The binder covers a mostly helical surface of a HEPN domain protein from Cyanophyceae. Acidic and basic side chains lie there among patches of hydrophobic ones, with loops along the edges. The binder is an antibody Fv, and we follow it through a series of variants, comparing each with the working design, meaning the best one so far. All structures and binding effects described here are inferred by computation, and none has been measured.

Target sequence: MSEISKLLSLSSEDLGTAEFLYEAQRYRSCISRAYYSMFYAAQALLLSEGLDTSTHKGVIKLINQHFANTGKLSPDVARLLKSNYDLRQSGDYSTDFVADEIVANRAIADAKNFIGVIREILIGKEL

Starting Fv: VH: EVQLVESGGGLVQPGGSLRLSCAASGFTLSNNLMNWVRQAPGKGLEWVGEILKLSRSDTTHYAESVKGRFTISRDDSKNSLYLQMNSLKTEDTAVYYCARLGRPTPPYATEKYPFSPWGQGTTVTVSS VL: DIVMTQTPLSLSVTPGQPASISCKSSQSSQIPLLKYSLNWVLQKPGQSPQRLIYEASIRDSGVPDRFSGSGSGTDFTLKISRVEAEDVGVYYCMQTLYAPTFGQGTKLEIK

Co-folded model of the target and the binder:
């Protein structure tokens, strides 16, 4: 199993976990898993261009530099990664933040959109 | 051409029921987070509820003012959205719009650009 | 629930002059998420609403560049650099981070 395939498998697993947590009304955890599903897909996409980074900000930066700014990925799609990173950060660090069913539902929808676009790009790059 | 067309509005007595329809063309409703929004005469816009398909089933959410009385559903074969309104009150009197608010959020999206269509609206009057 | 407060509620502008509309959120300024879900919507007389700006500052396709959005945290602004007759209507800010909520609306009229 390639490293790209392993990252995509982690992405799929975390997306499934996010959906389960949503149904269980565990919205803060749902948001976190939805973000990580996107993070792993983004790492897979970066790795397909020989780019590797282990930090959240590094992944966001390289996605923008090498995919959004070059036209390989829609800027609207690339911003989903940053916005959901900030959402997860609010869930982890702010006691004032309330994750509800609507916020969590949108996080799952964003993750599916982002991962779907990435999978389409990776299918087109088939080795 | 992207279009949303609402229908089914009319005059109904308090406590009555009404079913609104929204027919979409130019895009697939099941791939999108869809909303109902209403506007009482001379008033501003008020969100009513939303529907989005997650995996194998739909999720719906409602404004507190309509929760338990209104139900949103979708018929994928007709590419149509519905709002079932029960136990209607005079304060439900409004023009009702179906719309896509914000960015597209389908289960799997390939759209190249965001758009936010609104229908023309259908009028519901709840009066004795 | 997030309350969106617009100022002014009514605005009368000479054609060719600028206009500015403020939108403030009841969300805490220490949670910098609203900008990703802040929209501006115009309802022209007798018409359905139409979105002008999304993600606080990004114009929808076909929206003239005289419209610009800005802001972050809890404070957002819509500016029209040179108001034209076709710009009349009611302007709403809307957030979609939580259950969507609209500002009260700002009615723009030509003097």
């Amino acid at each position: 199993m390639s490293e790209i395939s392993k990252l995509l498998s982690l992405s799929s697993e975390d997306l499934g976990t996010a959906e389960f947590l949503y149904e269980a009304q565990r919205y803060r955890s749902c948001i976190s898993r939805a973000y990580y599903s996107m993070f792993y897909a983004a790492q897979a996409l970066l790795l397909s261009e020989g780019l590797d980074t282990s930090t959240h900000k590094g992944v966001i930066k390289l996605i923008n530099q090498h995919f959004a700014n070059t036209g390989k990925l829609s800027p609207d799609v690339a911003r989903l990664l940053k916005s959901n990173y900030d959402l997860r950060q609010s869930g982890d660090y702010s006691t004032d933040f309330v994750a509800d069913e609507i916020v969590a539902n949108r996080a799952i929808a964003d993750a599916k959109n982002f991962i779907g676009v990435i999978r389409e790009i990776l299918i087109g790059k088939e080795l | 051409e992207v279009q949303l067309v609402e229908s089914g509005g009319g005059l109904v007595q308090p406590g009555g029921s009404l079913r609104l329809s929204c027919a979409a063309s130019g895009f697939t409703l099941s791939n999108n987070l869809m909303n109902w929004v209403r506007q009482a005469p001379g008033k501003g816009l008020e969100w009513v509820g939303e529907i989005l398909k997650l995996s194998r089933s739909d999720t719906t959410h409602y404004a507190e003012s309509v929760k338990g009385r209104f139900t949103i559903s979708r018929d994928d074969s007709k590419n149509s959205l519905y709002l079932q309104m029960n136990s209607l009150k005079t304060e439900d009197t409004a023009v009702y719009y179906c719309a896509r608010l914000g960015r597209p959020t389908p289960p799997y999206a390939t759209e190249k650009y965001p758009f936010s269509p609104w229908g023309q609206g259908t009028t519901v009057t709840v009066s004795s | 629930d997030i309350v969106m407060t617009q100022t002014p509620l009514s605005l009368s502008v000479t054609p060719g002059q600028p206009a500015s509309i403020s939108c403030k959120s009841s969300q805490s300024s220490q949670i910098p998420l609203l900008k990703y879900s802040l929209n501006w919507v115009l309802q022209k007389p007798g018409q359905s609403p139409q979105r002008l700006i999304y993600e606080a500052s990004i114009r929808d396709s076909g929206v003239p560049d005289r419209f610009s959005g800005s802001g972050s945290g809890t404070d957002f602004t819509l500016k029209i650099s040179r108001v034209e007759a076709e710009d009349v209507g009611v302007y709403y800010c809307m957030q979609t981070l939580y259950a969507p909520t609209f500002g009260q609306g700002t009615k723009l009229e030509i003097k």

Residues are numbered sequentially along each chain, without an antibody numbering scheme. In the starting model, target Arg106 forms a salt bridge with heavy-chain Glu50 and rests against heavy-chain Leu33. The second heavy-chain binding loop, CDR-H2, covers target Tyr22 and Asn105, while the light chain reaches from target Asp76 to Val103.

We begin with two light-chain mutations, tyrosine 54 to proline and tyrosine 98 to proline. Tyr54, in the framework, lies against target Asp76 and hydrogen-bonds to it. Tyr98, in CDR-L3, contacts target Asp100 and Val103 and hydrogen-bonds to the backbone of target Val98. Predicted affinity for this pair is severely compromised. The variant has no reliable modelled pose, so its contacts are unknown. Proline lacks both the aromatic ring and the hydroxyl of tyrosine and restricts the backbone, which could matter at either site.

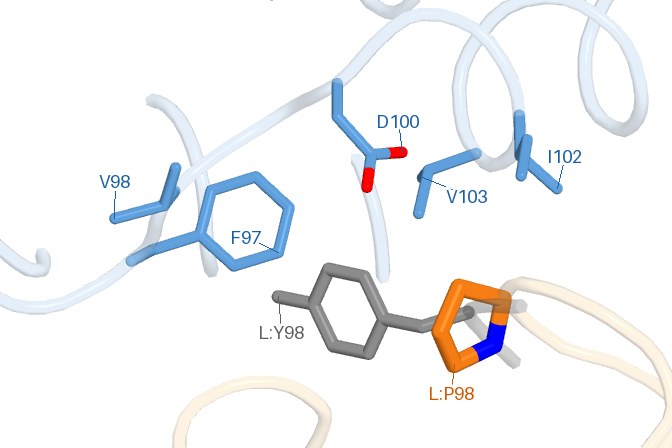
Light-chain tyrosine 98 to proline, with the old side chain gray, the new one orange, and target residues including Val98, Asp100 and Val103 blue. In every panel, a dashed line is a polar contact in that particular model; a bond that most other predictions lack is treated as absent in the text.

The next variant combines heavy-chain tyrosine 108 to alanine with light-chain tyrosine 98 to valine. The former tyrosine, in CDR-H3, touches target Gly116, and the latter lies on target Asp100 and Val103. With these mutations, the complex is predicted to form far less readily. No dependable structure emerges. Valine probably cannot span the space that the light-chain tyrosine fills, but this variant cannot separate the two effects.

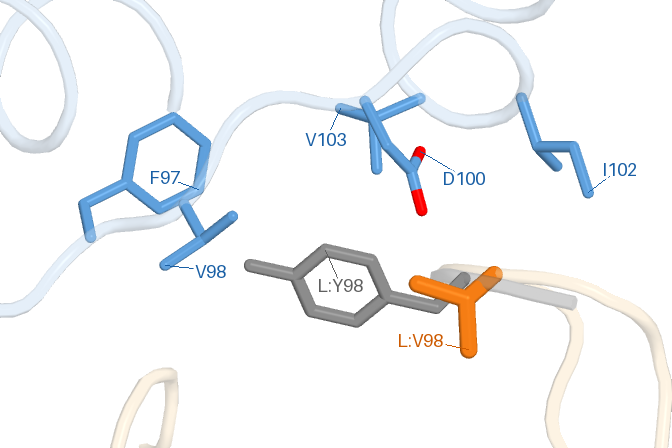
Light-chain tyrosine 98 to valine, beside target Val98, Asp100 and Val103.

Now take heavy-chain lysine 112 to threonine and light-chain leucine 97 to tyrosine. The lysine, in CDR-H3, has no lasting contact with the target, and the leucine, in CDR-L3, only grazes target Ile102, Val103 and Arg106. If we introduce both, we see much looser predicted binding. The pose is uncertain, and such sparse original contacts do not explain the loss.

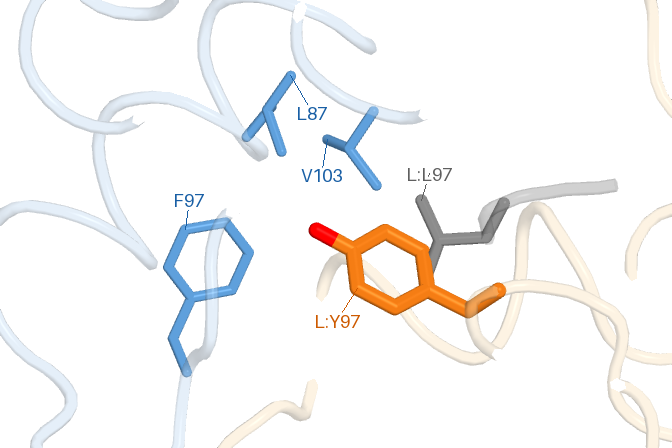
Light-chain leucine 97 to tyrosine, near target Leu87, Phe97 and Val103.

In the heavy chain, we try leucine 54 to lysine with proline 107 to serine. Leu54, in CDR-H2, nestles against target Tyr22 and Ile108, while Pro107, in CDR-H3, has no regular partner. Against the working design, this variant loses heavily on predicted affinity. It cannot be placed with confidence. A charged lysine would plausibly suit that hydrophobic patch poorly, and removing the proline may loosen its loop.

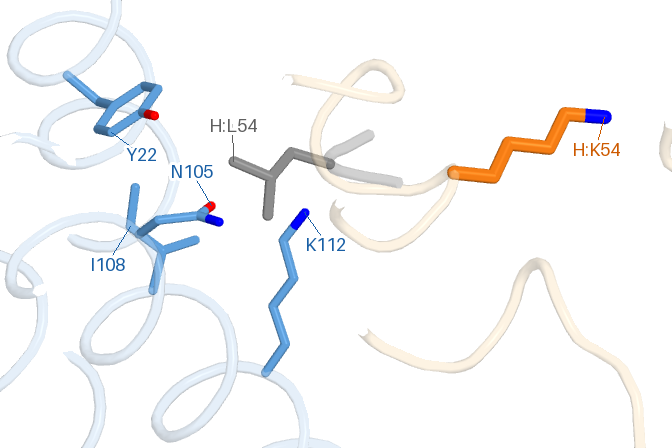
Heavy-chain leucine 54 to lysine, overlaid on the earlier pose near target Tyr22, Ile108 and Lys112.

Heavy-chain leucine 54 to threonine revisits the same patch, this time with light-chain proline 100 to serine, in CDR-L3, where the proline brushes target Arg106. Computed affinity is badly compromised, again without a trustworthy pose. Threonine is uncharged, so a problem shared with lysine could be the loss of leucine's hydrophobic surface, although the light-chain mutation may contribute.

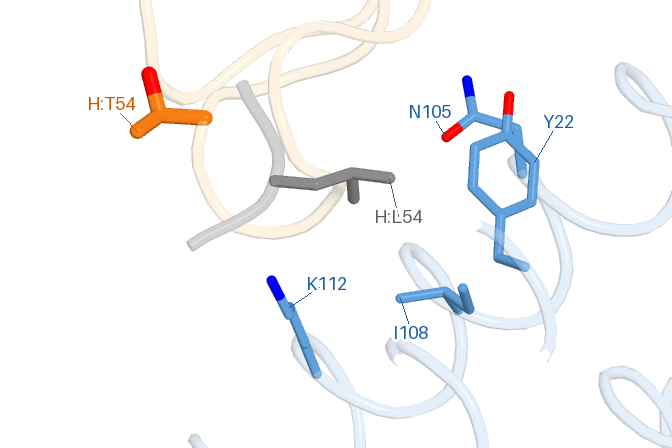
Heavy-chain leucine 54 to threonine, overlaid on the earlier pose near target Tyr22 and Ile108.

Consider light-chain leucine 33 to methionine with light-chain alanine 99 to phenylalanine. The leucine, in CDR-L1, contacts target Asp86, Leu87 and Phe97, and the alanine, in CDR-L3, just reaches target Ile102. If the binder takes both, its complex is expected to form much less readily. Methionine keeps target Asp86 and Leu87 but trades Phe97 for Ser83, and phenylalanine settles on target Ile102. Hydrogen bonds also appear from heavy-chain His61 to target Glu101 and from the light-chain Tyr98 backbone to target Arg106. Losing target Phe97 may matter, but the contacts do not account for so large a drop.

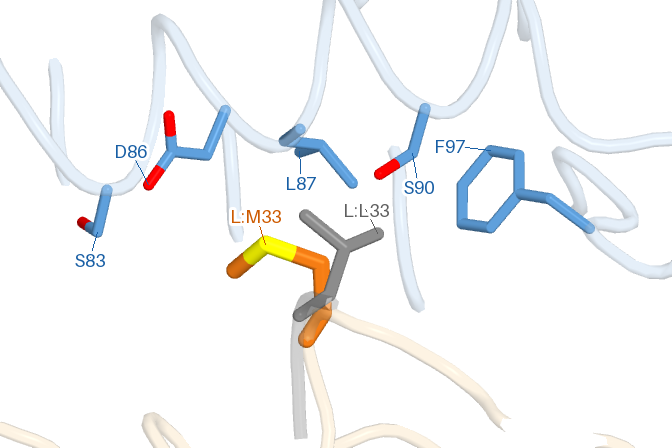
Light-chain leucine 33 to methionine, among target Ser83, Asp86, Leu87 and Phe97.

Heavy-chain tyrosine 108 to phenylalanine and light-chain tyrosine 98 to tryptophan keep aromatic rings at the positions facing target Gly116 and Val103, respectively. Introducing them gives far looser binding in the prediction, and no convincing pose. Both replacements lack the hydroxyl, and tryptophan is bulkier, so aromatic character alone seems insufficient at one or both sites.

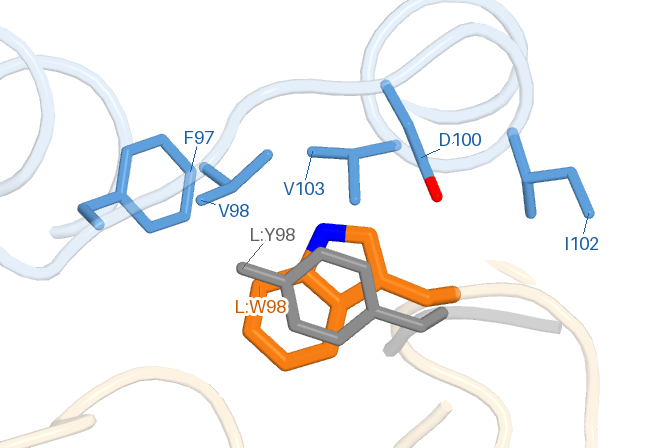
Light-chain tyrosine 98 to tryptophan, overlaid on the earlier pose beside target Val98, Asp100 and Val103.

Next come heavy-chain tyrosine 108 to serine and light-chain isoleucine 31 to proline. The tyrosine rests on target Gly116, and the isoleucine, in CDR-L1, on target Asp96 and Phe97. Against the working design, this variant wins on predicted affinity by a wide margin. Neither new residue holds a steady contact, but CDR-H3 gains some nearby. Heavy-chain Ala109 forms a backbone-to-backbone hydrogen bond with target Ser74 and contacts target Ile121, while heavy-chain Thr110 meets target Lys72.

Removing the ring may let this loop settle closer, though the proline could also help by shaping CDR-L1. Since heavy-chain Tyr108 appears dispensable here, suspicion for its earlier pairings shifts toward the loss of light-chain Tyr98. Both mutations enter the working design.

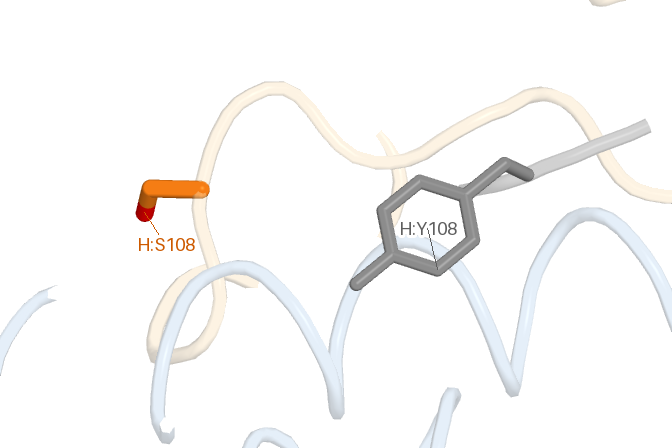
Heavy-chain tyrosine 108 to serine, with the old binder overlaid on the new pose and no target residue close enough to draw.

On this background, we change heavy-chain leucine 54 to asparagine and heavy-chain threonine 59 to tryptophan, both in CDR-H2. The leucine now touches target Glu19, Tyr22 and Ile108, and the threonine touches target Tyr22 and hydrogen-bonds to target Asn105. Modelled affinity is greatly compromised. Asparagine merely skims target Glu23, and tryptophan contacts target Tyr22 and Asn105 without the hydrogen bond. These losses probably outweigh a new contact between light-chain Leu33 and target Ser90.

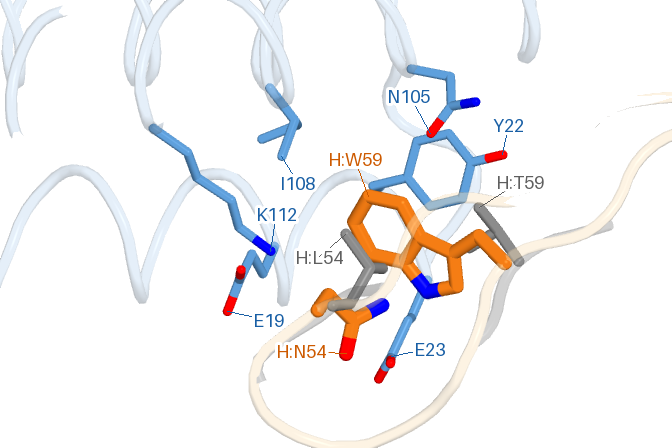
Heavy-chain threonine 59 to tryptophan and leucine 54 to asparagine, around target Tyr22, Glu23, Asn105 and Ile108.

Light-chain threonine 96 to aspartate and proline 100 to tryptophan both lie in CDR-L3 near target Arg106. The threonine's backbone hydrogen-bonds to that arginine, and the proline lightly touches it. With this pair, the complex is predicted to form far less readily. Aspartate keeps the backbone bond and adds a salt bridge, while tryptophan finds no stable partner. However, the arginine loses heavy-chain Glu50 and Leu33 and sits near the like charge of heavy-chain Arg103. Heavy-chain Pro106 also leaves target Val77. The new salt bridge seems to come at the cost of a better arrangement.

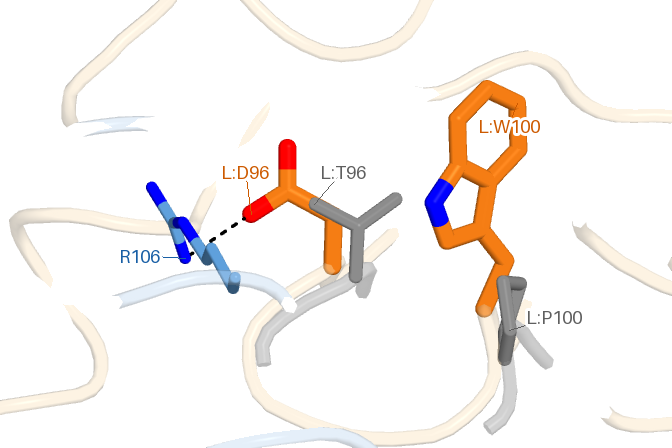
Light-chain threonine 96 to aspartate and proline 100 to tryptophan, with target Arg106.

Another variant pairs heavy-chain lysine 53 to serine with heavy-chain arginine 103 to asparagine. The lysine, in CDR-H2, bonds through its backbone to target Lys112. The arginine, in CDR-H3, lies along target Leu80 and forms a salt bridge with target Asp110. If we make both mutations, predicted binding is much looser, and the pose is unresolved. Short, neutral asparagine cannot make that salt bridge, which is a likely part of the cost.

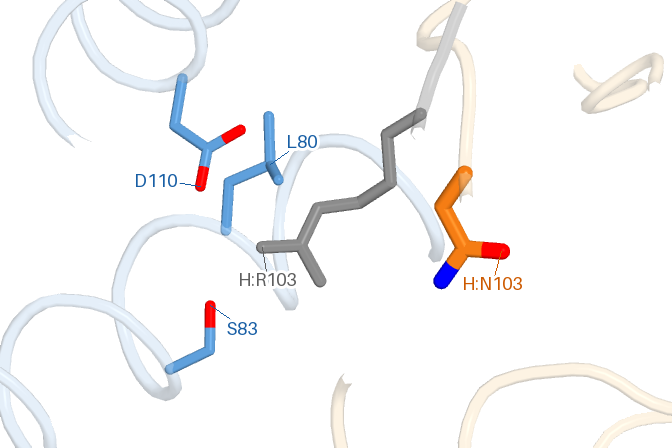
Heavy-chain arginine 103 to asparagine, near target Leu80, Ser83 and Asp110.

Heavy-chain glutamate 50 to arginine and glutamate 111 to arginine each reverse a charge. Glu50, in CDR-H2, pairs with target Arg106, and Glu111, in CDR-H3, bonds through its backbone to target Ser74. This variant loses to the working design by a wide margin in computed affinity. Neither arginine engages the target steadily, and the pose shifts, separating heavy-chain Leu33 from target Arg106 and breaking the bond between heavy-chain Thr59 and target Asn105. Repulsion from target Arg106 is a plausible cause.

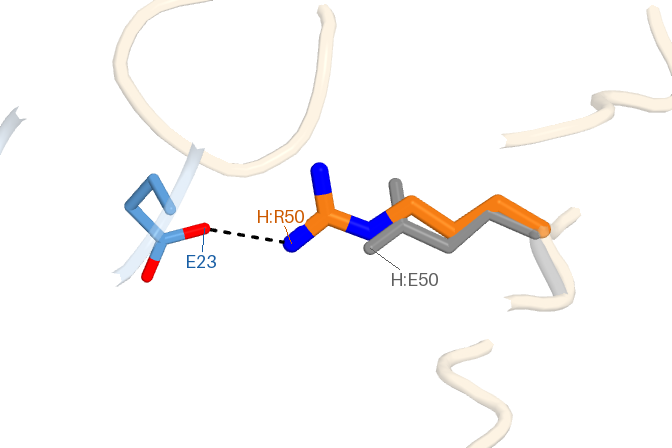
Heavy-chain glutamate 50 to arginine, with target Glu23 drawn and the old binder overlaid on the new pose.

In the light chain, we turn to glutamate 55 to glutamine with tyrosine 98 to isoleucine. Glu55, in CDR-L2, forms a salt bridge with target Arg79 but sits close to the negative charge of target Asp76. Tyr98 contacts target Asp100 and Val103. Predicted affinity is sharply compromised. Glutamine hydrogen-bonds to target Arg79, and isoleucine keeps target Val103 and adds a backbone bond to Arg106 but loses Asp100. Heavy-chain Arg103 also leaves target Leu80. Any relief of repulsion apparently fails to repay the lost salt bridge and packing.

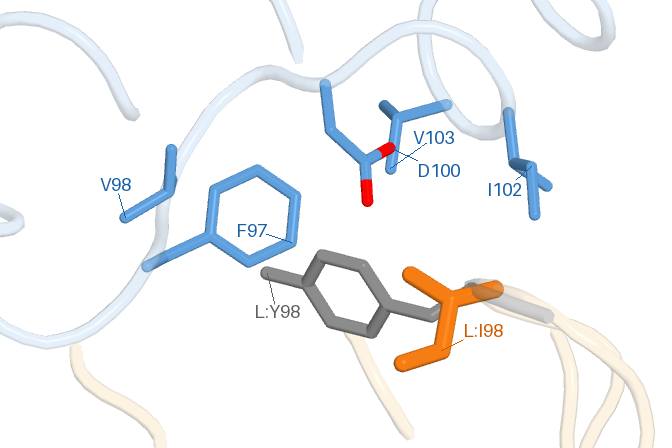
Light-chain tyrosine 98 to isoleucine, beside target Phe97, Asp100 and Val103.

Light-chain tyrosine 36 to threonine comes with light-chain tyrosine 98 to leucine. Tyr36, in CDR-L1, covers target Ser83 and Asp86 and hydrogen-bonds to the latter, while Tyr98 covers target Asp100 and Val103. After these mutations, the complex is expected to form much less readily. No reliable pose results. Both replacements are shorter than tyrosine and may simply lack its reach.

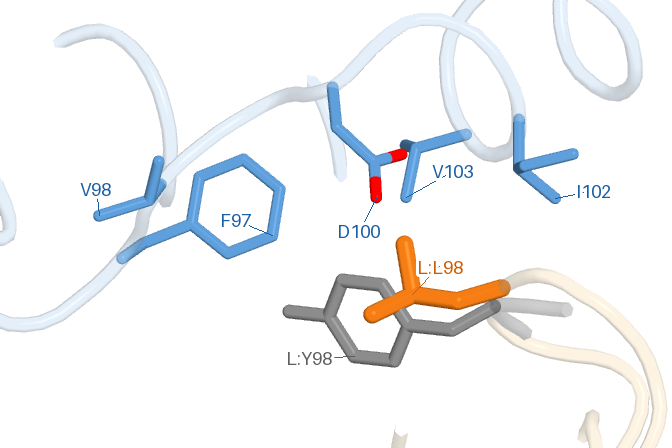
Light-chain tyrosine 98 to leucine, overlaid on the earlier pose beside target Phe97, Asp100 and Val103.

Now consider heavy-chain leucine 52 to isoleucine and heavy-chain tyrosine 113 to asparagine. The leucine, in CDR-H2, contacts target Asn105 and Ala109, and the tyrosine, in CDR-H3, leans on target Asp76. If we introduce them, we see looser predicted binding. Isoleucine retains only target Ala109, asparagine has no lasting contact, and heavy-chain Thr59 loses its bond to target Asn105. Even moving a side chain's branch point may disturb a neighbor, though the missing ring could matter as much.

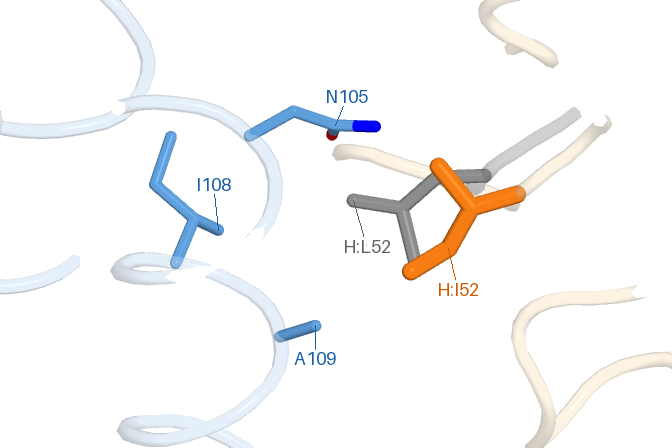
Heavy-chain leucine 52 to isoleucine, near target Asn105, Ile108 and Ala109.

Within CDR-L1, we try light-chain glutamine 30 to asparagine and serine 37 to tyrosine. The glutamine touches target Phe97, and the serine has no consistent target contact. Against the working design, this variant wins on predicted affinity. Asparagine bonds through its backbone to target Ser94, and tyrosine grazes target Ser83 and Asp110. Light-chain Pro31 now meets target Asp86 and Gln89, and heavy-chain Pro106 gains target Asn113. The benefit may come from better seating of the loops, with neither mutation isolated as its source. Both are carried forward.

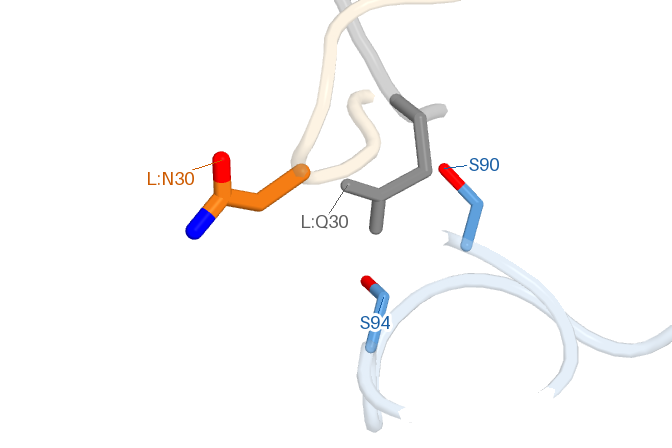
Light-chain glutamine 30 to asparagine, near target Ser90 and Ser94, with the old binder overlaid on the new pose.

Heavy-chain threonine 59 to aspartate is then paired with light-chain tyrosine 37 to arginine. The threonine contacts target Tyr22 and hydrogen-bonds to target Asn105, while the tyrosine just reaches target Ser83 and Asp110. Computed affinity is severely compromised, and the binder's placement is uncertain. Each mutation introduces a charge, which may be costly if it sheds water without finding a well-placed partner.

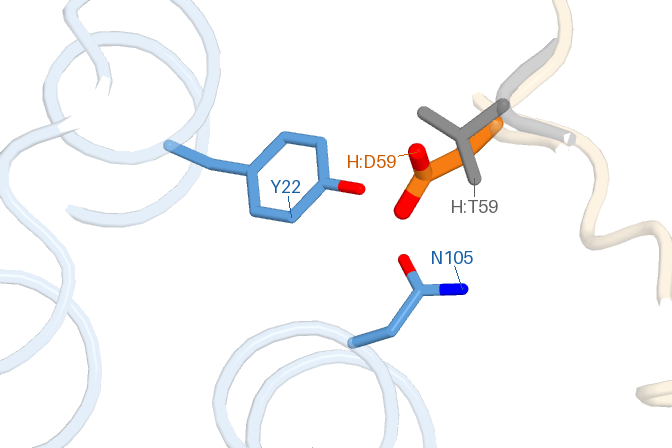
Heavy-chain threonine 59 to aspartate, overlaid on the earlier pose near target Tyr22 and Asn105.

The best design overall carries heavy-chain tyrosine 108 to serine, together with light-chain glutamine 30 to asparagine, isoleucine 31 to proline and serine 37 to tyrosine. Its predicted binding is far better than that of the starting Fv, and its interface is modelled with confidence.

Final Fv: VH: EVQLVESGGGLVQPGGSLRLSCAASGFTLSNNLMNWVRQAPGKGLEWVGEILKLSRSDTTHYAESVKGRFTISRDDSKNSLYLQMNSLKTEDTAVYYCARLGRPTPPSATEKYPFSPWGQGTTVTVSS VL: DIVMTQTPLSLSVTPGQPASISCKSSQSSNPPLLKYYLNWVLQKPGQSPQRLIYEASIRDSGVPDRFSGSGSGTDFTLKISRVEAEDVGVYYCMQTLYAPTFGQGTKLEIK

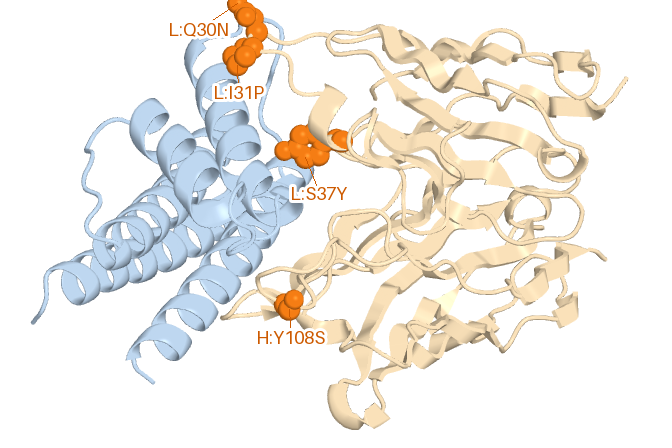
The whole final complex, with the target pale blue, the binder pale orange and the side chains that differ from the start as orange spheres.

Because every variant changes two residues, preferences at single positions remain inferences. The predictions favor matched charges: heavy-chain Glu50, supported by heavy-chain Leu33, at target Arg106; heavy-chain Arg103 at target Asp110; and light-chain Glu55 at target Arg79. Around target Tyr22, Asn105, Ile108 and Ala109, they favor hydrophobic leucines at heavy-chain positions 52 and 54 and a small, neutral, hydrogen-bonding threonine at 59. In the light chain, they favor Leu33 against target Leu87 and Phe97, and tyrosines at 36, 54 and 98, facing target Asp86, Asp76 and Val103, respectively.

The predictions also favor loops that can settle against the target, here with a small serine at heavy-chain position 108 and Asn30, Pro31 and Tyr37 in the light chain. They argue against polar replacements for heavy-chain Leu54, substitutes for light-chain Tyr98, and added or reversed charges around target Arg106, even when these offer a new salt bridge.